# Shaping a nanobody to an acyl carrier protein

The target is an acyl carrier protein from Bacillales, possibly a single domain of it. Acyl carrier proteins ferry acyl chains between enzymes. The site is largely helical, with flanking loops, and mixes hydrophobic side chains with charged ones, mostly acidic.

Target sequence: MDISQAVRLLLSNQGCGLLPVEEIQDGSLLYEIGFDSLRYMELVVLLEEQFAFEFQDDQLEISEATSVSDIIKTVQGSVQA

Starting nanobody: QVQLVESGGGLVRPGGSLRLSCAASGSTFGLFLMGWYRQAPGKQRELVARITLYGTIRYADSVKGRFTISRDNAKNAVYLQMNSLKPEDTAVYYCNATIFRGRRYQYWGQGTQVTVSS

Predicted starting complex, target first:
């Protein structure tokens, strides 16, 4: 399972999200798929555990412009480091 | 400041049960993650179980099916029911809490001894 698919599963109702995985697109905004700050922190915990890295403090907040693609890129960058 | 107070440890025979409790007090705004770690003599501290604010649970493989973590958000408390205890469960058990306030802060309890011995 690649990182992109793993992230989408965690964003879905199979993880900590509200929607089926097939309704989660890379261009979707986290706000649009039902993520607020608390739900985002749950995602952070799940990602750190699955990929064995720690988010930096400045990555613990999301905005209305934060997308699924942004999260995937953050995880990809952190795993390569 | 956050203080974590553990209780419920003790000496028990193999196959027995214990229930650990941990209450967080003080400035608990942003309390997000609570859990239990353990450390046996000469070993590194390891995760036993953790539970998020939304109730998502993770167990160490060695305790699955035997231990149950639960949480009371109104009391800022976490509990660990330990059944079918084995000698290898002998360790000091530490409560851990993570609070998010712009960054993550971790707090640890003083630990409670669990000894499983014939």
């Amino acid at each position: 399972m690649d990182i992109s698919q793993a992230v989408r599963l965690l964003l879905s109702n199979q993880g900590c999200g509200l929607l089926p995985v097939e309704e989660i697109q890379d261009g979707s905004l986290l706000y649009e798929i039902g993520f607020d700050s608390l739900r985002y922190m749950e995602l952070v915990v799940l990602l750190e555990e699955q990929f064995a890295f720690e988010f930096q403090d400045d990555q613990l907040e999301i905005s209305e412009a934060t997308s699924v693609s942004d999260i995937i890129k953050t995880v990809q960058g952190s795993v390569q480091a | 400041q956050v203080q974590l107070v553990e209780s419920g440890g003790g000496l028990v025979r193999p196959g027995g049960s214990l229930r650990l409790s941990c209450a967080a007090s003080g400035s608990t705004f942003g309390l997000f993650l609570m859990g239990w770690y353990r450390q046996a003599p000469g070993k590194q501290r390891e995760l036993v179980a953790r539970i998020t604010l939304y109730g998502t649970i993770r167990y160490a493989d060695s305790v699955k099916g035997r231990f149950t973590i639960s949480r009371d958000n109104a009391k800022n408390a976490v509990y660990l029911q330990m059944n079918s205890l084995k000698p290898e469960d002998t360790a000091v058990y530490y409560c851990n809490a993570t609070i998010f306030r712009g960054r993550r802060y971790q707090y640890w309890g003083q630990g409670t001894q669990v000894t499983v011995s014939s």

All structures and binding effects here are computed, and none is measured. Numbering runs sequentially along each chain rather than following an antibody scheme. Each candidate makes two edits to the template, the best nanobody so far.

## CDR3 and the acidic contacts

The first candidate combines Phe100→Trp and Arg104→Ser. Phe100 rests against target Met41 and Leu60, while Arg104 forms a salt bridge with target Glu48 and a hydrogen bond to the backbone of target Phe55. The predicted verdict is detrimental. No reliable binding geometry emerges, perhaps because serine is too short to make either polar contact.

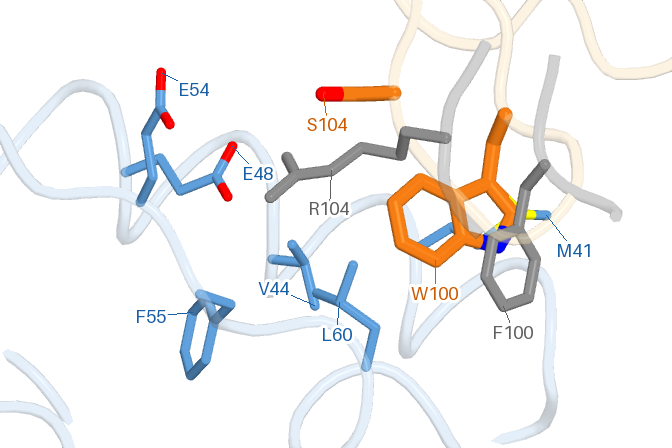
Phe100→Trp and Arg104→Ser near target Met41, Glu48, Phe55 and Leu60, with old side chains gray, new ones orange and target residues blue. In every panel, a dashed line is a polar contact in that particular model; the discussion ignores those that don't recur across predictions.

Next, Arg50→Ala and Arg104→Lys alter the partners of target Glu49 and Glu48, respectively. The modelled binder underperforms the template, and its placement is uncertain. Alanine cannot form a salt bridge, and lysine, though positive, offers fewer hydrogen-bond donors than arginine.

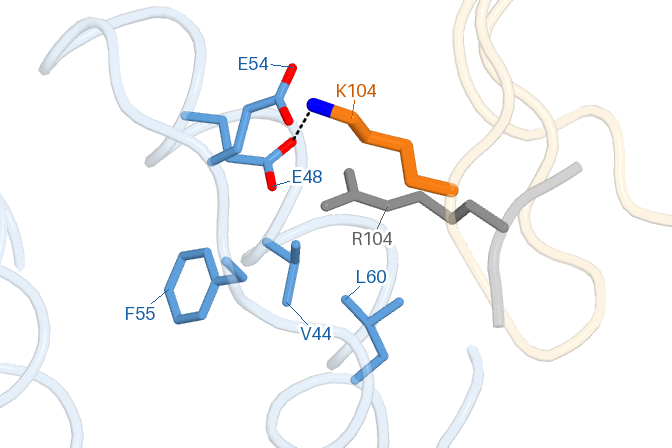
Arg104→Lys near target Glu48 and Phe55.

Phe32→Ile, paired with Arg104→His, replaces a ring lying against target Met41, Glu42 and Val45. The predicted interface is plausibly less stable. It is too poorly defined to inspect, but histidine, shorter and mostly neutral, is probably a weak substitute opposite target Glu48.

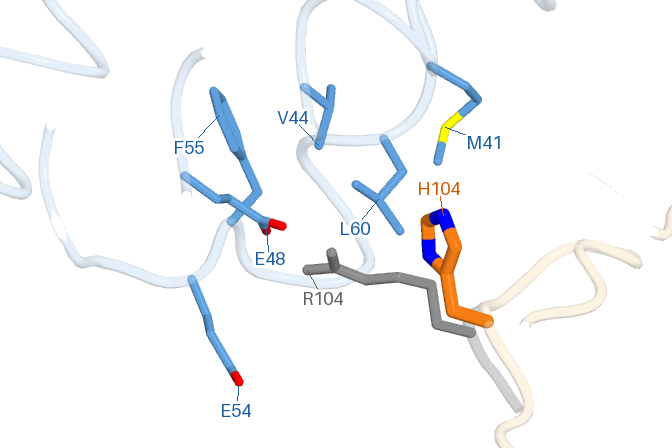
Arg104→His, overlaid on the template's pose, near target Glu48 and Phe55.

## CDR2 and the central helix

Tyr54→Val and Arg58→Lys change a ring touching target Leu38, Arg39 and Glu42, and a salt bridge to target Glu49. For this binder, the pair is predicted to hinder binding. No dependable pose results, and either shorter side chain may fall short of its partners.

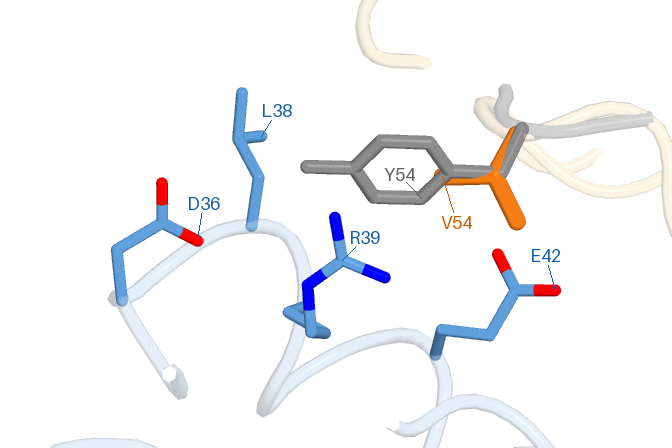
Tyr54→Val, overlaid on the template's pose, near target Leu38, Arg39 and Glu42.

Phe32→Tyr and Tyr54→His revisit the two rings that meet target Glu42. The computed reading is a probable large gain in affinity, and this candidate becomes the template. Tyr32 keeps target Met41 and Val45. His54 hydrogen-bonds to target Arg39 and Glu42, and its backbone also bonds to Glu42, while binder Thr56 trades its bond to that glutamate for contact with target Leu46. Histidine can both donate and accept hydrogen bonds, which may suit these opposite charges, though the two edits share the credit.

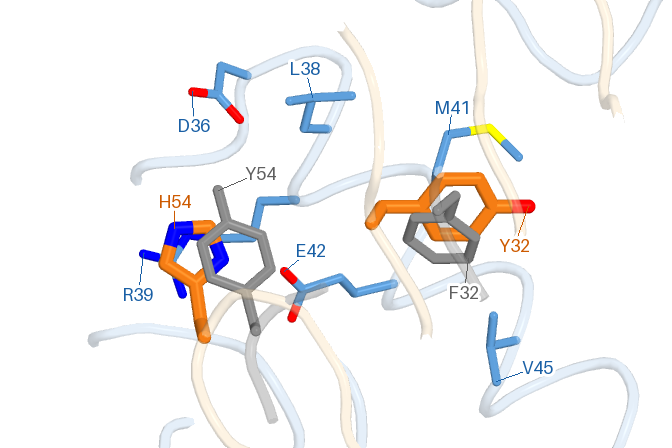
Tyr54→His and Phe32→Tyr near target Arg39, Met41, Glu42 and Val45.

## The charged positions and CDR2 side chains

Arg58→Lys and Arg104→Leu alter salt bridges to target Glu49 and Glu48. In this template, Arg104 also leans on target Met41 and Leu60. The pair greatly weakens predicted binding and leaves the pose unresolved. Leucine could offer hydrophobic contact, but none of arginine's polar bonds.

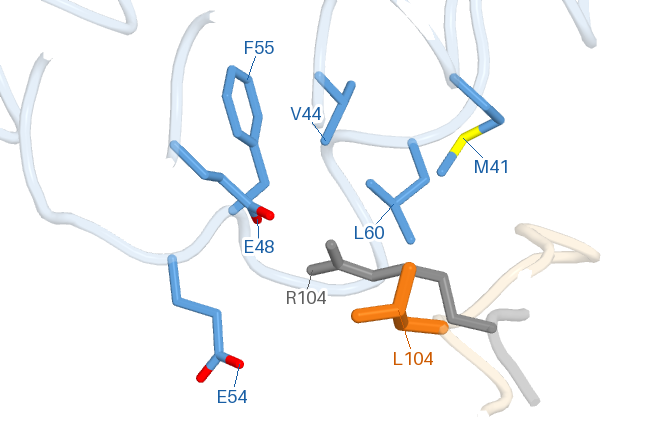
Arg104→Leu, overlaid on the template's pose, near target Met41, Glu48 and Leu60.

His54→Tyr exchanges the partner of target Arg39 and Glu42, while Ile99→Val changes a residue with no lasting target contact. The computed verdict is strongly detrimental. Tyr54 touches target Leu38 and Glu42 without histidine's hydrogen bonds, and binder Thr56 returns to Glu42. Since Val99 also stays clear of the target, this points to His54 as a source of the earlier gain, although an internal effect of valine remains possible.

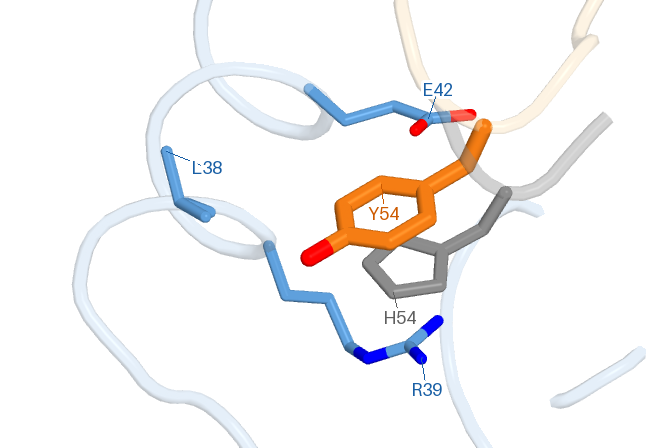
His54→Tyr near target Leu38, Arg39 and Glu42.

Thr52→Pro and Gly102→Phe replace a hydrogen-bond partner of target Glu42 and a residue that only grazes target Glu61. In the prediction, the binder falls far below the template and finds no settled position. Proline lacks threonine's hydroxyl, and either edit could distort its loop.

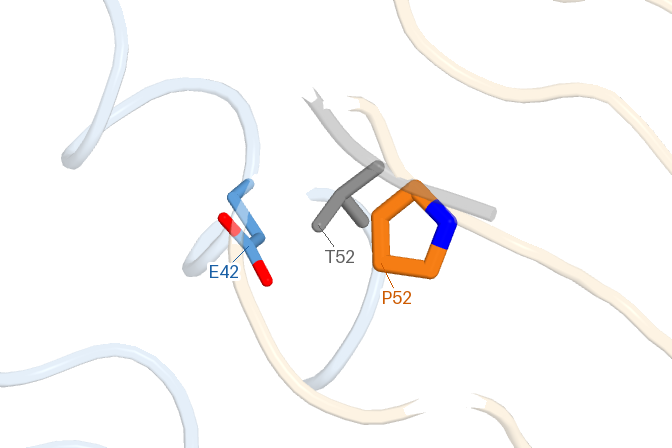
Thr52→Pro beside target Glu42.

Arg58→Leu and Arg104→Glu act on the bridges to target Glu49 and Glu48. The modelled interface is plausibly much less stable, with no trustworthy geometry. One positive charge disappears and the other reverses, likely bringing repulsion from this acidic surface.

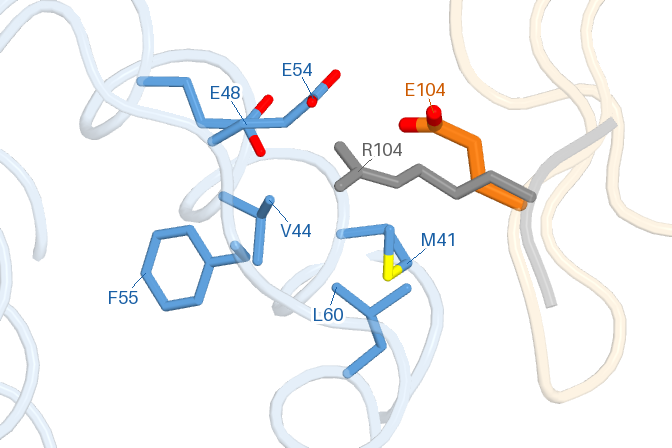
Arg104→Glu, overlaid on the template's pose, near target Glu48 and Phe55.

Leu53→Phe and Thr56→Ser change a residue that just brushes target Leu38 and Glu42, and another resting on target Leu46. These edits are predicted to help binding, and both enter the template. Phe53 lies against target Leu38 and makes a backbone hydrogen bond to target Glu42. Binder His54 now reaches Leu38 too, while Ser56 hardly meets Leu46. Fuller coverage of Leu38 is a likely explanation, though neither edit is tested alone.

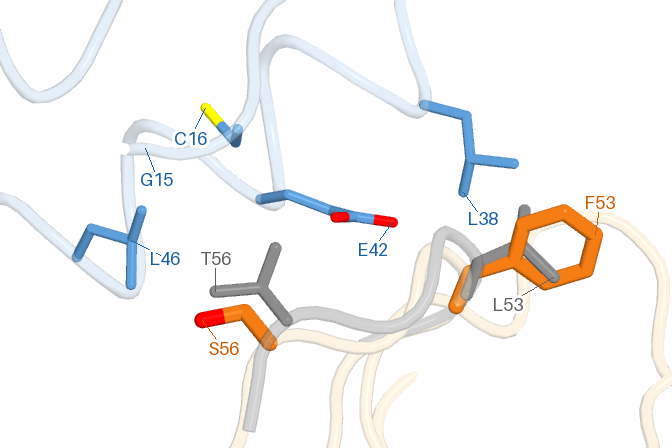
Leu53→Phe and Thr56→Ser near target Leu38, Glu42 and Leu46.

## The aromatic residues and their neighbors

Tyr32→Val and His54→Trp replace the cover over target Met41 and Val45 and the hydrogen-bonding ring at target Arg39 and Glu42. The prediction is a probable large loss in affinity. Val32 touches target Met41 and Glu42 but misses Val45. Trp54 keeps the backbone bond to Glu42 but makes neither side-chain bond, suggesting that bulk cannot replace histidine's polar fit.

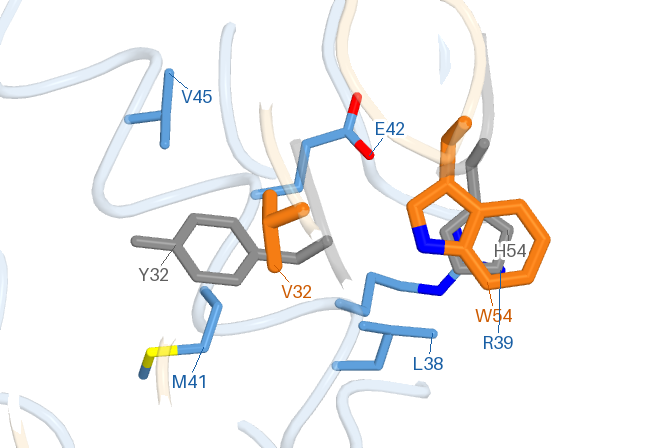
His54→Trp and Tyr32→Val near target Arg39, Met41, Glu42 and Val45.

Thr52→Val and Phe53→Pro alter two hydrogen-bond donors to target Glu42, one of which also covers target Leu38. Together they sharply weaken modelled binding. Both bonds vanish, since valine has no hydroxyl and proline no backbone NH. The pose shifts, and binder Tyr32 leaves target Met41 and Val45. A new bond from binder Tyr37 to target Glu49 apparently cannot compensate.

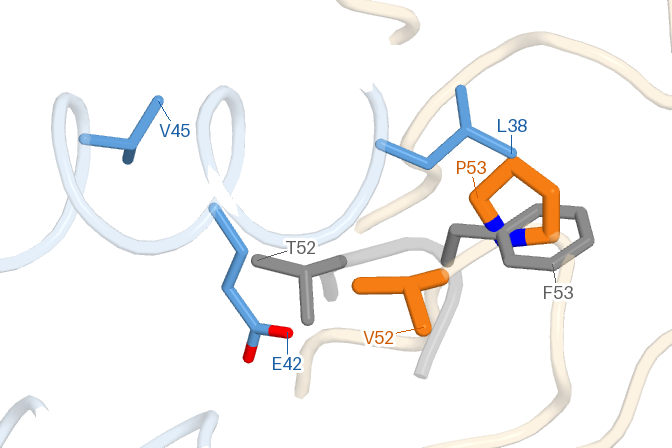
Phe53→Pro and Thr52→Val near target Leu38, Glu42 and Val45.

Tyr32→His and Arg104→Ile change two residues that share target Met41. The predicted verdict is heavily detrimental, and no clear pose forms. Histidine may cover the hydrophobic patch less well, and isoleucine cannot pair with target Glu48.

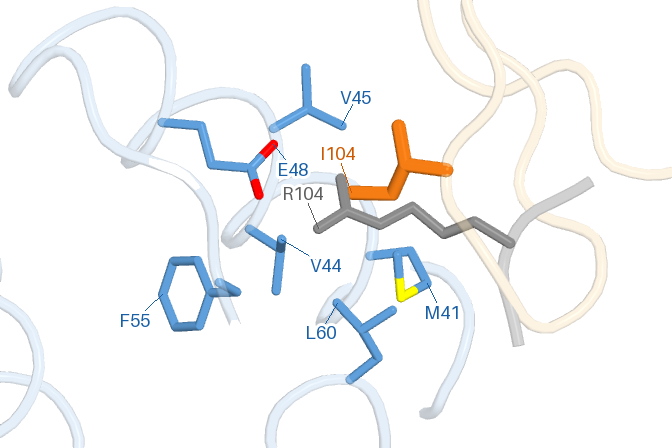
Arg104→Ile near target Met41, Glu48 and Leu60.

## The rim of the site and the adjoining loops

Phe29→Asp and Ser56→Tyr involve a residue without steady target contact and one that skims target Leu46. The modelled binder outperforms the template and takes its place. Tyr56 reaches target Gly15, Cys16 and Glu42, hydrogen-bonding to the Cys16 backbone and to target Arg39. Asp29 stays off the interface, so the long, polar-tipped ring is the likelier contributor.

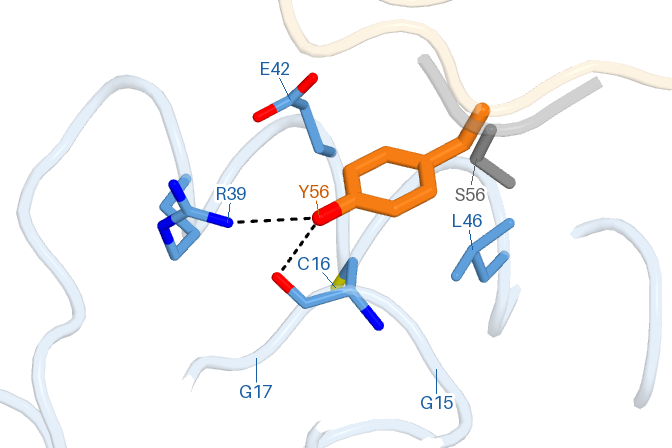
Ser56→Tyr near target Gly15, Cys16, Arg39 and Glu42.

Thr52→Ala and Arg104→Gln replace polar partners of target Glu42 and Glu48. The computed interface is plausibly far less stable, and its arrangement is unclear. Alanine lacks the hydroxyl, while glutamine can hydrogen-bond but supplies no charge.

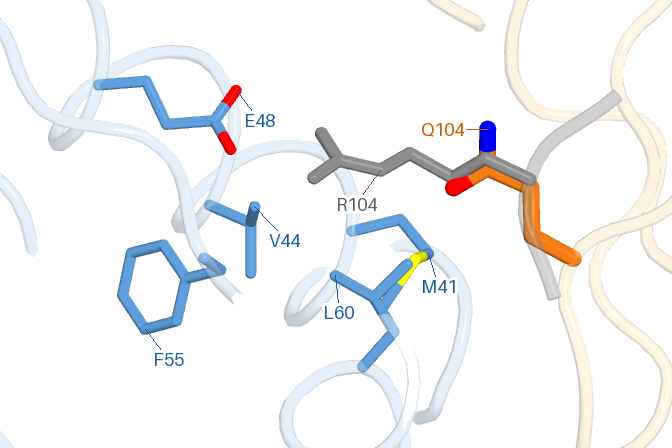
Arg104→Gln near target Glu48 and Phe55.

Tyr56→Met and Arg104→Thr change the residues bonded to the target backbone at Cys16 and Phe55. The pair is predicted to hinder binding severely, with no convincing pose. Methionine probably cannot reproduce tyrosine's hydrogen bonds, nor threonine arginine's reach.

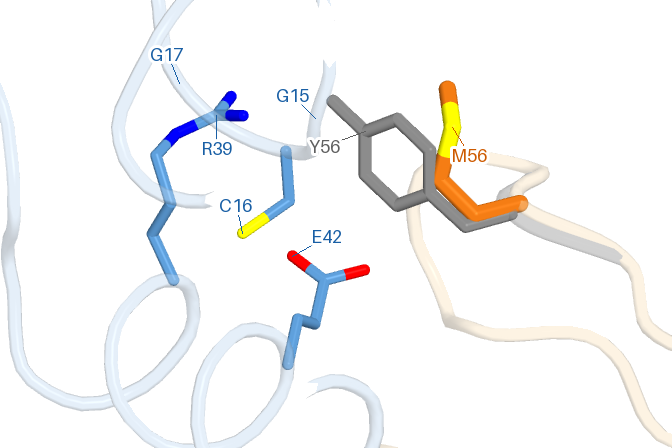
Tyr56→Met, overlaid on the template's pose, near target Cys16, Arg39 and Glu42.

Leu33→Gly and Phe53→Trp alter contacts with target Val45 and Leu38, respectively. The computed reading is probably a steep loss in affinity. With no reliable geometry the cause stays open, but glycine may leave a gap and tryptophan may crowd the helix.

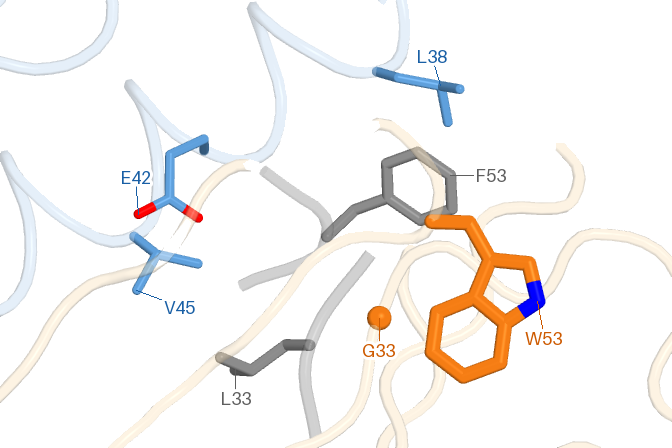
Phe53→Trp and Leu33→Gly near target Leu38, Glu42 and Val45.

## What the target asks of a binder

The best design carries Phe29→Asp, Phe32→Tyr, Leu53→Phe, Tyr54→His and Thr56→Tyr, the last by way of serine. It is predicted to bind far better than the start, with a confidently modelled interface.

Final nanobody: QVQLVESGGGLVRPGGSLRLSCAASGSTDGLYLMGWYRQAPGKQRELVARITFHGYIRYADSVKGRFTISRDNAKNAVYLQMNSLKPEDTAVYYCNATIFRGRRYQYWGQGTQVTVSS

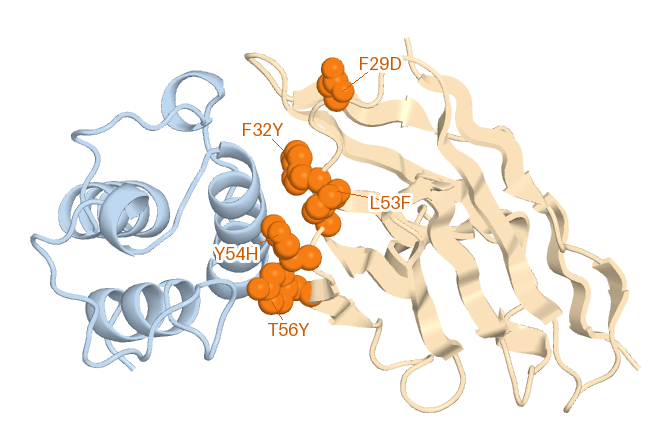
The final complex, with the target pale blue, the binder pale orange and side chains that differ from the start as orange spheres.

The predictions favor surrounding target Glu42 with hydrogen-bond donors: the binder's Thr52 hydroxyl, His54 ring and backbone at positions 53 and 54. Beside them, binder Tyr56 supplies the length and polar tip to engage target Cys16 and Arg39.

They also favor hydrophobic cover, with binder Phe53 on target Leu38, Tyr32 and Leu33 over the target's Met41 and Val45 patch, and Phe100 on target Met41 and Leu60. The acidic edge suits arginine, with binder Arg50 and Arg58 at target Glu49, and Arg104 at target Glu48 and the Phe55 backbone. Every candidate replacing Arg104 fares worse in the predictions, although each carries a second edit.

With that same caution about paired edits, the predictions argue against removing these arginines, losing the hydroxyl at binder position 52, placing proline at 52 or 53, shrinking the side chains at 32 and 33, or enlarging the rings at 53, 54 and 100 to tryptophan.